The target is a GIY-YIG domain-containing protein.

Target sequence: MKGVYILRIFLDRDKRIRIGSLDTIDFKKGLYAYVGSAMGGLEQRIGRHLRKNKKMHWHIDYLLGKAEIIKVLVRETNSKSEECTAAAELKKSGGAPVYGFGCSDCKCKSHLFYFKSLSMMKIDNYRLLKL

Starting antibody Fv, with VH and VL each numbered sequentially: VH: QVQLVQSGAEVKKPGASVKVSCKGSGYTFTHHIMHWVRQAPGQRLEWIGEIDPKDGDTKYNQKFKGRVTLTVDISASTAYMELSSLRSEDTAVYYCARGRGGAGPTYPDIWGQGTLVTVSS VL: DVVMTQSPLSLPVTPGEPASISCRSSQSVQFSENLNFLNWYLQKPGQSPQLLIYGASNRASGVPDRFSGSGSGTDFTLKISRVEAEDVGVYYCMQSYESPLTFGQGTKVEIK

Predicted complex (target, then binder):
Amino acid sequence: MKGVYILRIFLDRDKRIRIGSLDTIDFKKGLYAYVGSAMGGLEQRIGRHLRKNKKMHWHIDYLLGKAEIIKVLVRETNSKSEECTAAAELKKSGGAPVYGFGCSDCKCKSHLFYFKSLSMMKIDNYRLLKL
Amino acid sequence: QVQLVQSGAEVKKPGASVKVSCKGSGYTFTHHIMHWVRQAPGQRLEWIGEIDPKDGDTKYNQKFKGRVTLTVDISASTAYMELSSLRSEDTAVYYCARGRGGAGPTYPDIWGQGTLVTVSS
Amino acid sequence: DVVMTQSPLSLPVTPGEPASISCRSSQSVQFSENLNFLNWYLQKPGQSPQLLIYGASNRASGVPDRFSGSGSGTDFTLKISRVEAEDVGVYYCMQSYESPLTFGQGTKVEIK
């Protein structure tokens, strides 16, 4: 199953986290939404994000070492471009972007967004993945 | 160590242009927004604009509309600010500064040493 | 543009005494209960500005704990619990909430 996924993440306190080549990023306590794509398989990719013991590879790996995934949303698609579409929707819904996060292979400015509340994390045509 | 080194002082006549360089080292140049800020004698700091070295995308303070151009040379890890149609009130110290990330817009954290630009007849 | 207003503009202090600087923005720079896009800088004589406080209350790396920031929305305060000779210079608040980024007028702190 190929597609785009959204991780809803909770960080329980303010933390300064080194995010690979982005150096140290200042994360405020609260709610984040991360957009990713899995053209090789949604289940395997999401399963990897849920594991604690893994080699640090992506920006999200460094954040997930300090924060918890609270929900996973998925959308089946064969188009990797839907990743940036989802990022734009999260920004439009009022997400504050974390510059440069998760964008090494696209033109988006960010794939990670900070939100005031869960109710502001609106996105159409995604389904909750049962964990 | 992260370092920003700017080109030397310049003296210009009104109507001329100036191009200030800012070479970054000790970090991945394309992964951080570069800000430009100036300070006229005895005045507050004034934001000129920013450039994303990854793709050259820019934002400018409307005050400088049409007179400022920000560019980068990725291969040289160098950012440039060009200001045209210079006036005496453009006499200032010009700074480059690397943006620090977090939720929302980046903000200057590491600053260059400054470049004095003097505009006089 | 968001106008940043500092008070006082000049602050003579005796070493070892506290100092307090106020910053007010013409619009809220608060994104959420926990996130204010308000930063503080120090420019020592003859030097480039240096970041002291980000997000209203977080000290930048290497900044002594005698510096603290507080406030939210439109009203912010920088405090120095005991001023030292090396703390002289001009202090600026700056909002990063919206473009253009804007600075306050500066507060000159000097030893009397």

Every structure and outcome here was predicted, and none was measured.

The first trial put alanine in place of VH Lys54 and ranked far worse than the start. The lysine had hydrogen-bonded to the backbone of target Cys103 and Cys106, which a methyl side chain cannot do. The variant could not be placed reliably on the target.

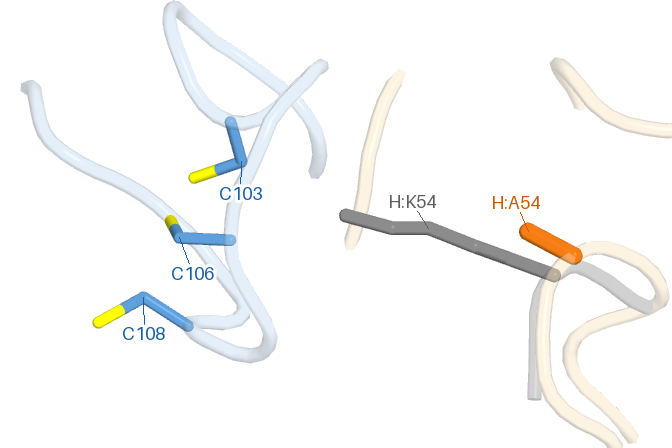
Alanine (orange) in place of VH Lys54 (gray), overlaid on the earlier pose near target Cys103, Cys106 and Cys108 (blue). Dashes in these pictures mark polar contacts in a single prediction; the description keeps to bonds found in a majority of the models.

Asparagine in place of VH His31 was predicted to be strongly deleterious. The histidine had hydrogen-bonded to target Ser21 and rested against Leu22. Disturbing those contacts may have mattered, but there was no dependable pose to check.

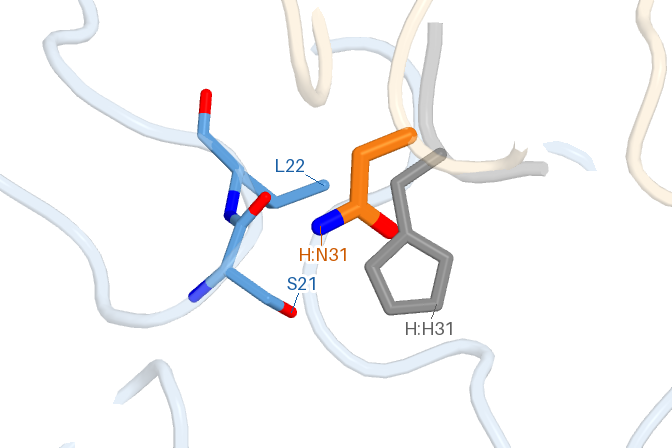
Asparagine in place of VH His31, overlaid on the earlier pose beside target Ser21 and Leu22.

With asparagine in place of VH Gly101, the ranking hardly moved. Contact with target Ile25 appeared, perhaps offsetting two lost hydrogen bonds to target Asp26, from the glycine backbone and VH Tyr107.

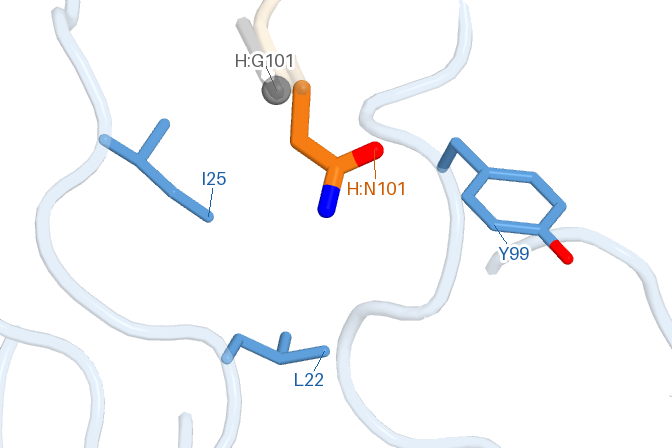
Asparagine in place of VH Gly101, with target Leu22, Ile25 and Tyr99.

Isoleucine in place of VH Ala103 was predicted to boost binding, and this variant replaced the start as the parent sequence. Alanine had touched only target Tyr114, while isoleucine also reached Lys28 and Tyr32. The broader nonpolar contact apparently outweighed the loss of hydrogen bonds from VH Tyr107 to target Asp26 and VL Ser32 to target Tyr114.

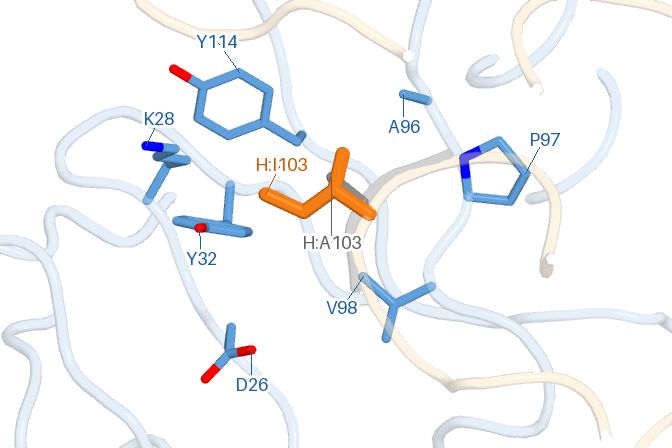
Isoleucine in place of VH Ala103, with target Lys28, Tyr32 and Tyr114.

Next came glutamine in place of VL Phe31 and tryptophan in place of VL Leu35, which together ranked far worse. The phenylalanine had lain against target Ala96, Tyr114 and Lys116, and the leucine against Lys28 and Tyr114. With the new pose uncertain, either the missing phenyl ring or tryptophan's bulk could have been responsible.

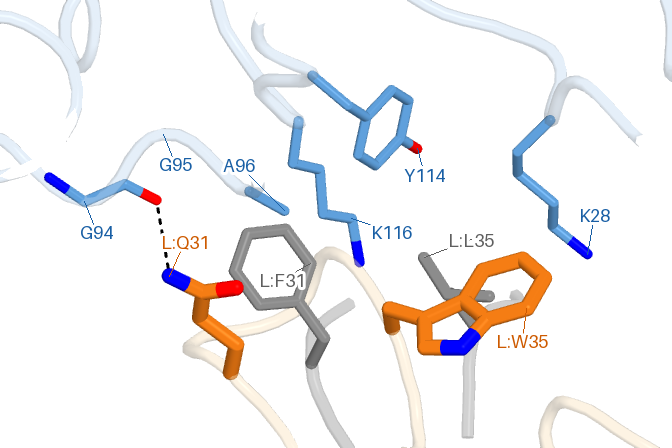
Glutamine and tryptophan in place of VL Phe31 and Leu35, near target Lys28, Ala96, Tyr114 and Lys116.

Aspartate in place of VH Tyr27, with leucine in place of VH Arg100, was predicted to diminish binding. The tyrosine had only grazed target Asp23, but the arginine had formed a salt bridge with target Asp26, making it the likelier loss. Neither replacement held a steady contact, and the bond from VH His31 to target Ser21 also disappeared.

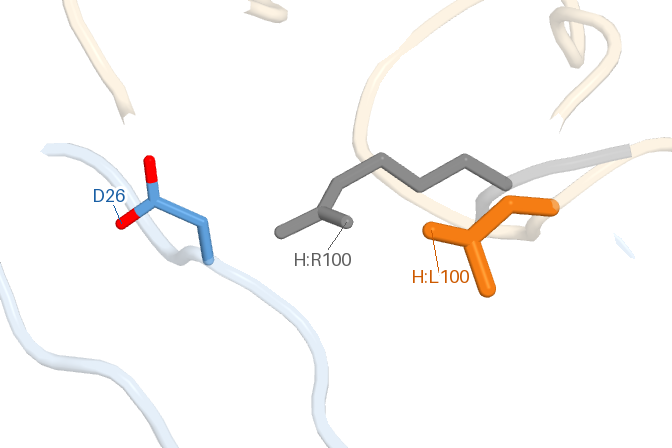
Leucine in place of VH Arg100, beside target Asp26.

A trial combining glutamate in place of VH Arg100 with serine in place of VH Gly102 ranked worse. The serine met target Ile25 and made a backbone hydrogen bond with Tyr99, but the bridge to Asp26 was gone. An acid facing an acid is a plausible cause, although neither swap was isolated and several other contacts shifted.

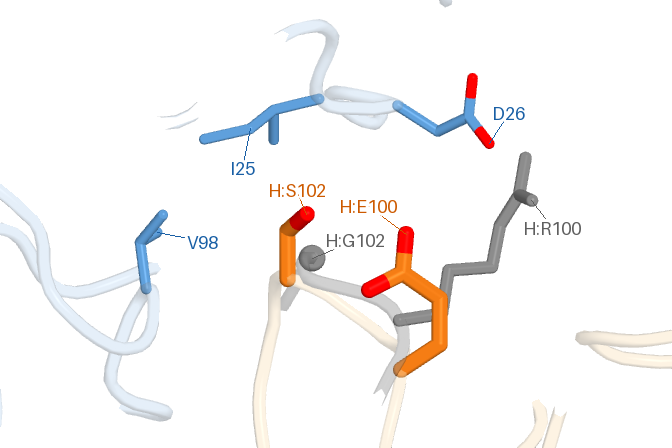
Glutamate and serine in place of VH Arg100 and Gly102, with target Ile25, Asp26 and Val98.

Methionine in place of VH Thr30 and asparagine in place of VH Ile103 were jointly predicted to be highly deleterious. Position 30 lost only a faint touch on target Tyr99. The asparagine still contacted target Lys28 and Tyr114, and hydrogen-bonded to Tyr32 and the Lys28 backbone. Those bonds may not have repaid the cost of burying an amide, though methionine could share the blame.

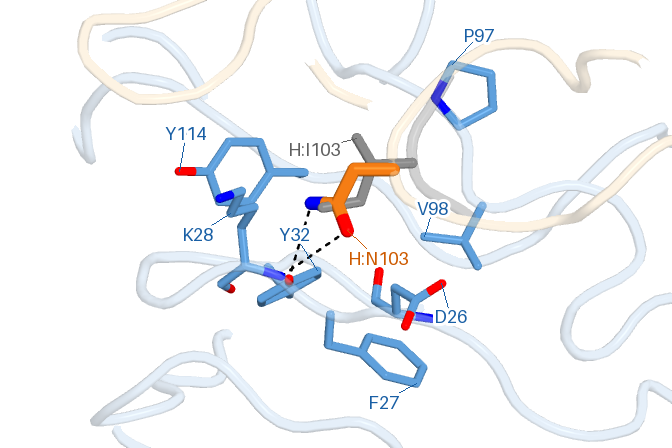
Asparagine in place of VH Ile103, with target Lys28, Tyr32 and Tyr114.

For aspartate in place of VL Asn34 plus valine in place of VL Leu35, the prediction was neutral, and the parent sequence stayed unchanged. Position 34 still bonded to target Lys28 through its backbone, and valine, another branched hydrophobe, preserved the contacts with target Lys28 and Tyr114.

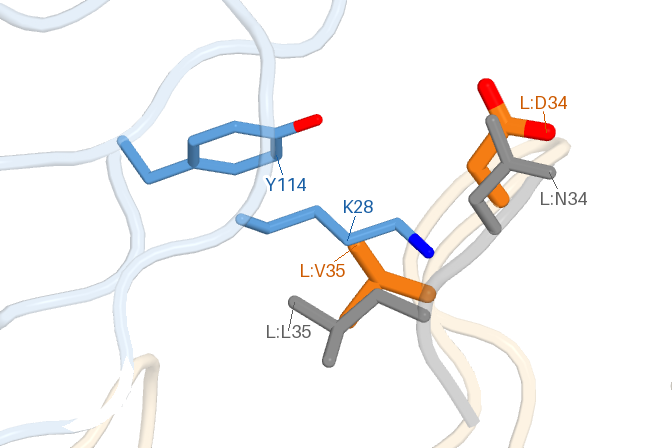
Aspartate and valine in place of VL Asn34 and Leu35, beside target Lys28 and Tyr114.

Methionine in place of VH Gly101 was predicted to be beneficial and joined the parent sequence. Glycine had by then merely brushed target Ile25, whereas methionine lay across Leu22, Asp23, Ile25 and Tyr99. Covering this largely nonpolar patch probably drove the gain, even as VH His31 lost its bond to target Ser21.

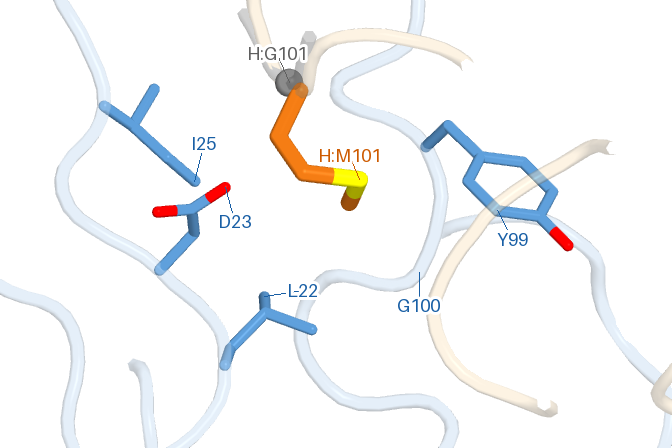
Methionine in place of VH Gly101, with target Leu22, Asp23, Ile25 and Tyr99.

Asparagine in place of VH His31, tried on this new background, ranked about the same. Both residues leaned on target Leu22. The histidine no longer had a Ser21 bond to lose, and support from VH Met101 may have made the once costly swap tolerable.

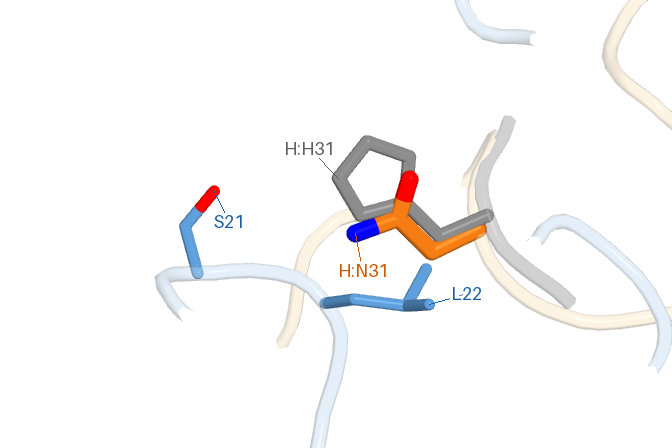
Asparagine in place of VH His31, next to target Ser21 and Leu22.

Glutamate in place of VH Asp55, paired with leucine in place of VL Ser32, was predicted to diminish binding sharply. The aspartate had formed a salt bridge with target Lys109, while the serine had skimmed target Tyr114 and Lys116. A longer acid might misalign the bridge, or leucine might crowd its neighbors, but no convincing pose emerged to distinguish these possibilities.

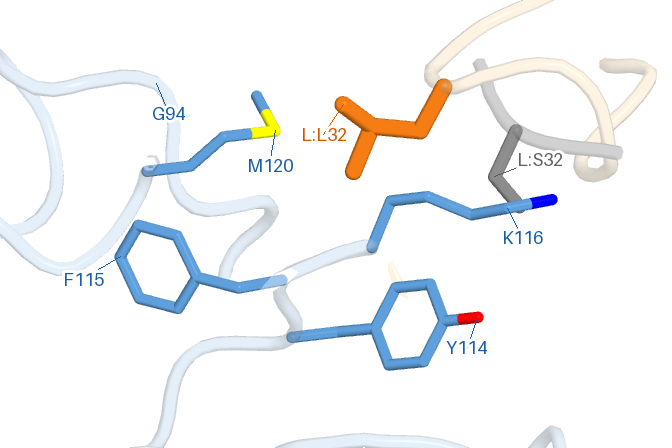
Leucine in place of VL Ser32, near target Tyr114, Phe115 and Lys116.

Proline in place of VH Gly102 ranked far worse and left the pose unresolved. Glycine's light contacts with target Ile25, Pro97, Val98 and Tyr99 hardly explain such a drop. Proline's rigid ring may have distorted the CDR-H3 loop.

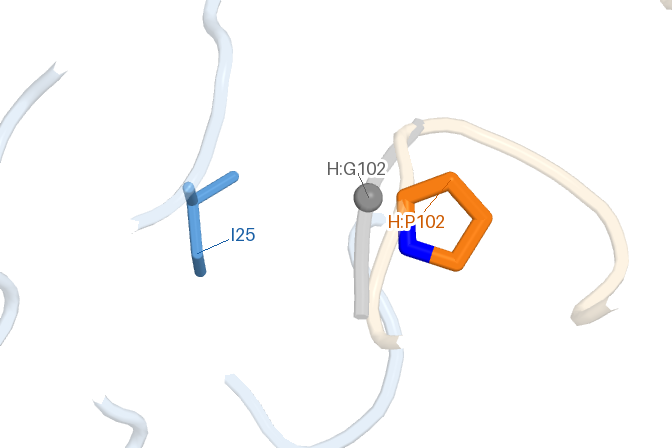
Proline in place of VH Gly102, beside target Ile25.

Leucine in place of VH Met101 and arginine in place of VL Tyr54 together ranked better, and both entered the parent sequence. Leucine retained methionine's partners. The framework arginine traded tyrosine's hydrogen bond and packing with target Asp26 for a salt bridge, despite approaching the positive target Arg16. That bridge or leucine's lower flexibility could have helped, but neither swap was tested alone.

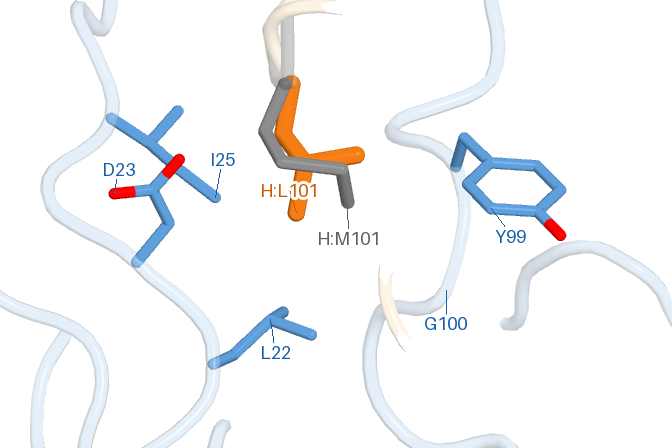
Leucine in place of VH Met101, with target Leu22, Asp23, Ile25 and Tyr99.

Tyrosine in place of VH Gly104 was predicted to be deleterious. It kept the backbone hydrogen bond to target Pro97 and added packing there. Although other contacts formed too, VH Leu101 left target Tyr99 and VH Ile103 left target Phe27, suggesting that the ring displaced the loop.

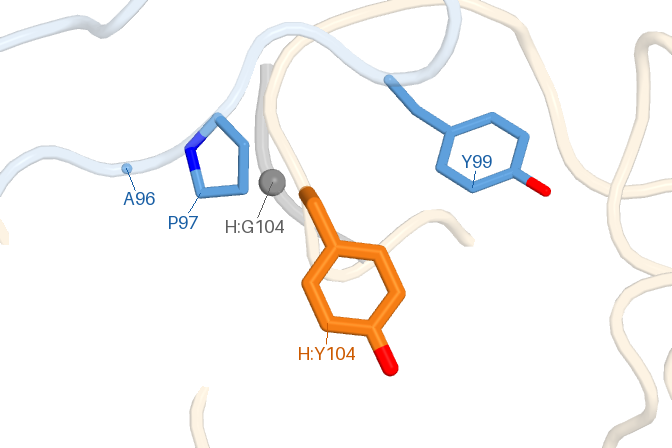
Tyrosine in place of VH Gly104, with target Ala96, Pro97 and Tyr99.

With tyrosine in place of VL Leu35, the design ranked worse. Contact with target Lys28 survived, but that with Tyr114 did not, and VH Leu101 lost touch with target Asp23. The larger ring probably fitted less well than a compact aliphatic group.

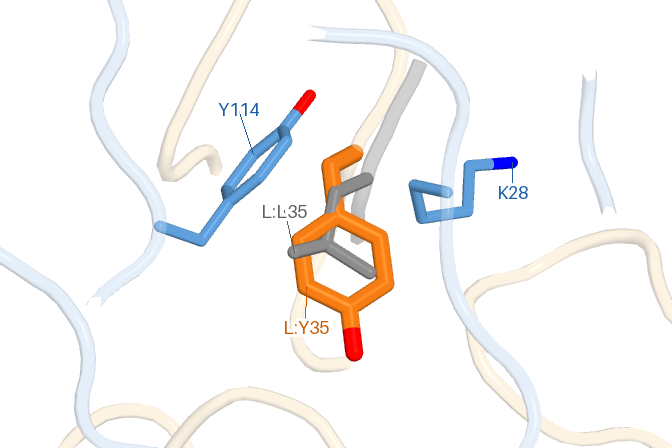
Tyrosine in place of VL Leu35, beside target Lys28 and Tyr114.

The best design overall carried leucine in place of VH Gly101, isoleucine in place of VH Ala103 and arginine in place of VL Tyr54. It ranked far better than the start, with a confidently predicted interface.

Final sequence: VH: QVQLVQSGAEVKKPGASVKVSCKGSGYTFTHHIMHWVRQAPGQRLEWIGEIDPKDGDTKYNQKFKGRVTLTVDISASTAYMELSSLRSEDTAVYYCARGRLGIGPTYPDIWGQGTLVTVSS VL: DVVMTQSPLSLPVTPGEPASISCRSSQSVQFSENLNFLNWYLQKPGQSPQLLIRGASNRASGVPDRFSGSGSGTDFTLKISRVEAEDVGVYYCMQSYESPLTFGQGTKVEIK

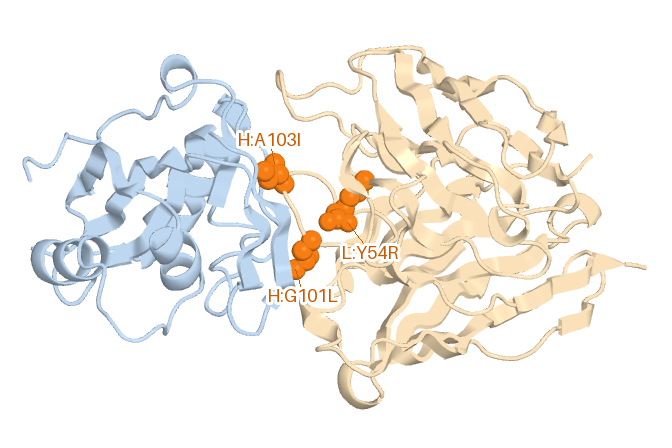
The final complex, with the target pale blue, the binder pale orange and side chains that differ from the start as orange spheres.

Against this target, the predictions favor two sizable aliphatic side chains in CDR-H3: leucine or methionine at VH 101, over target Leu22, Ile25 and Tyr99, and isoleucine at VH 103, against target Phe27, Lys28, Tyr32 and Tyr114. Paired swaps suggest keeping an aromatic ring at VL 31 and a compact hydrophobe at VL 35, also on target Tyr114.

Around that core, the favored arrangement has VH Lys54 bonding to the target's cysteine loop, arginines at VH 100 and VL 54 facing target Asp26, and VH Asp52, Asp55 and Asp57 around target Lys109, though no trial isolated these salt bridges. The predictions argue against proline at VH 102, tyrosine at VH 104 or VL 35 and, less certainly, a polar residue at VH 103. Histidine is the safer choice at VH 31, where tolerance for change depended on the surrounding sequence.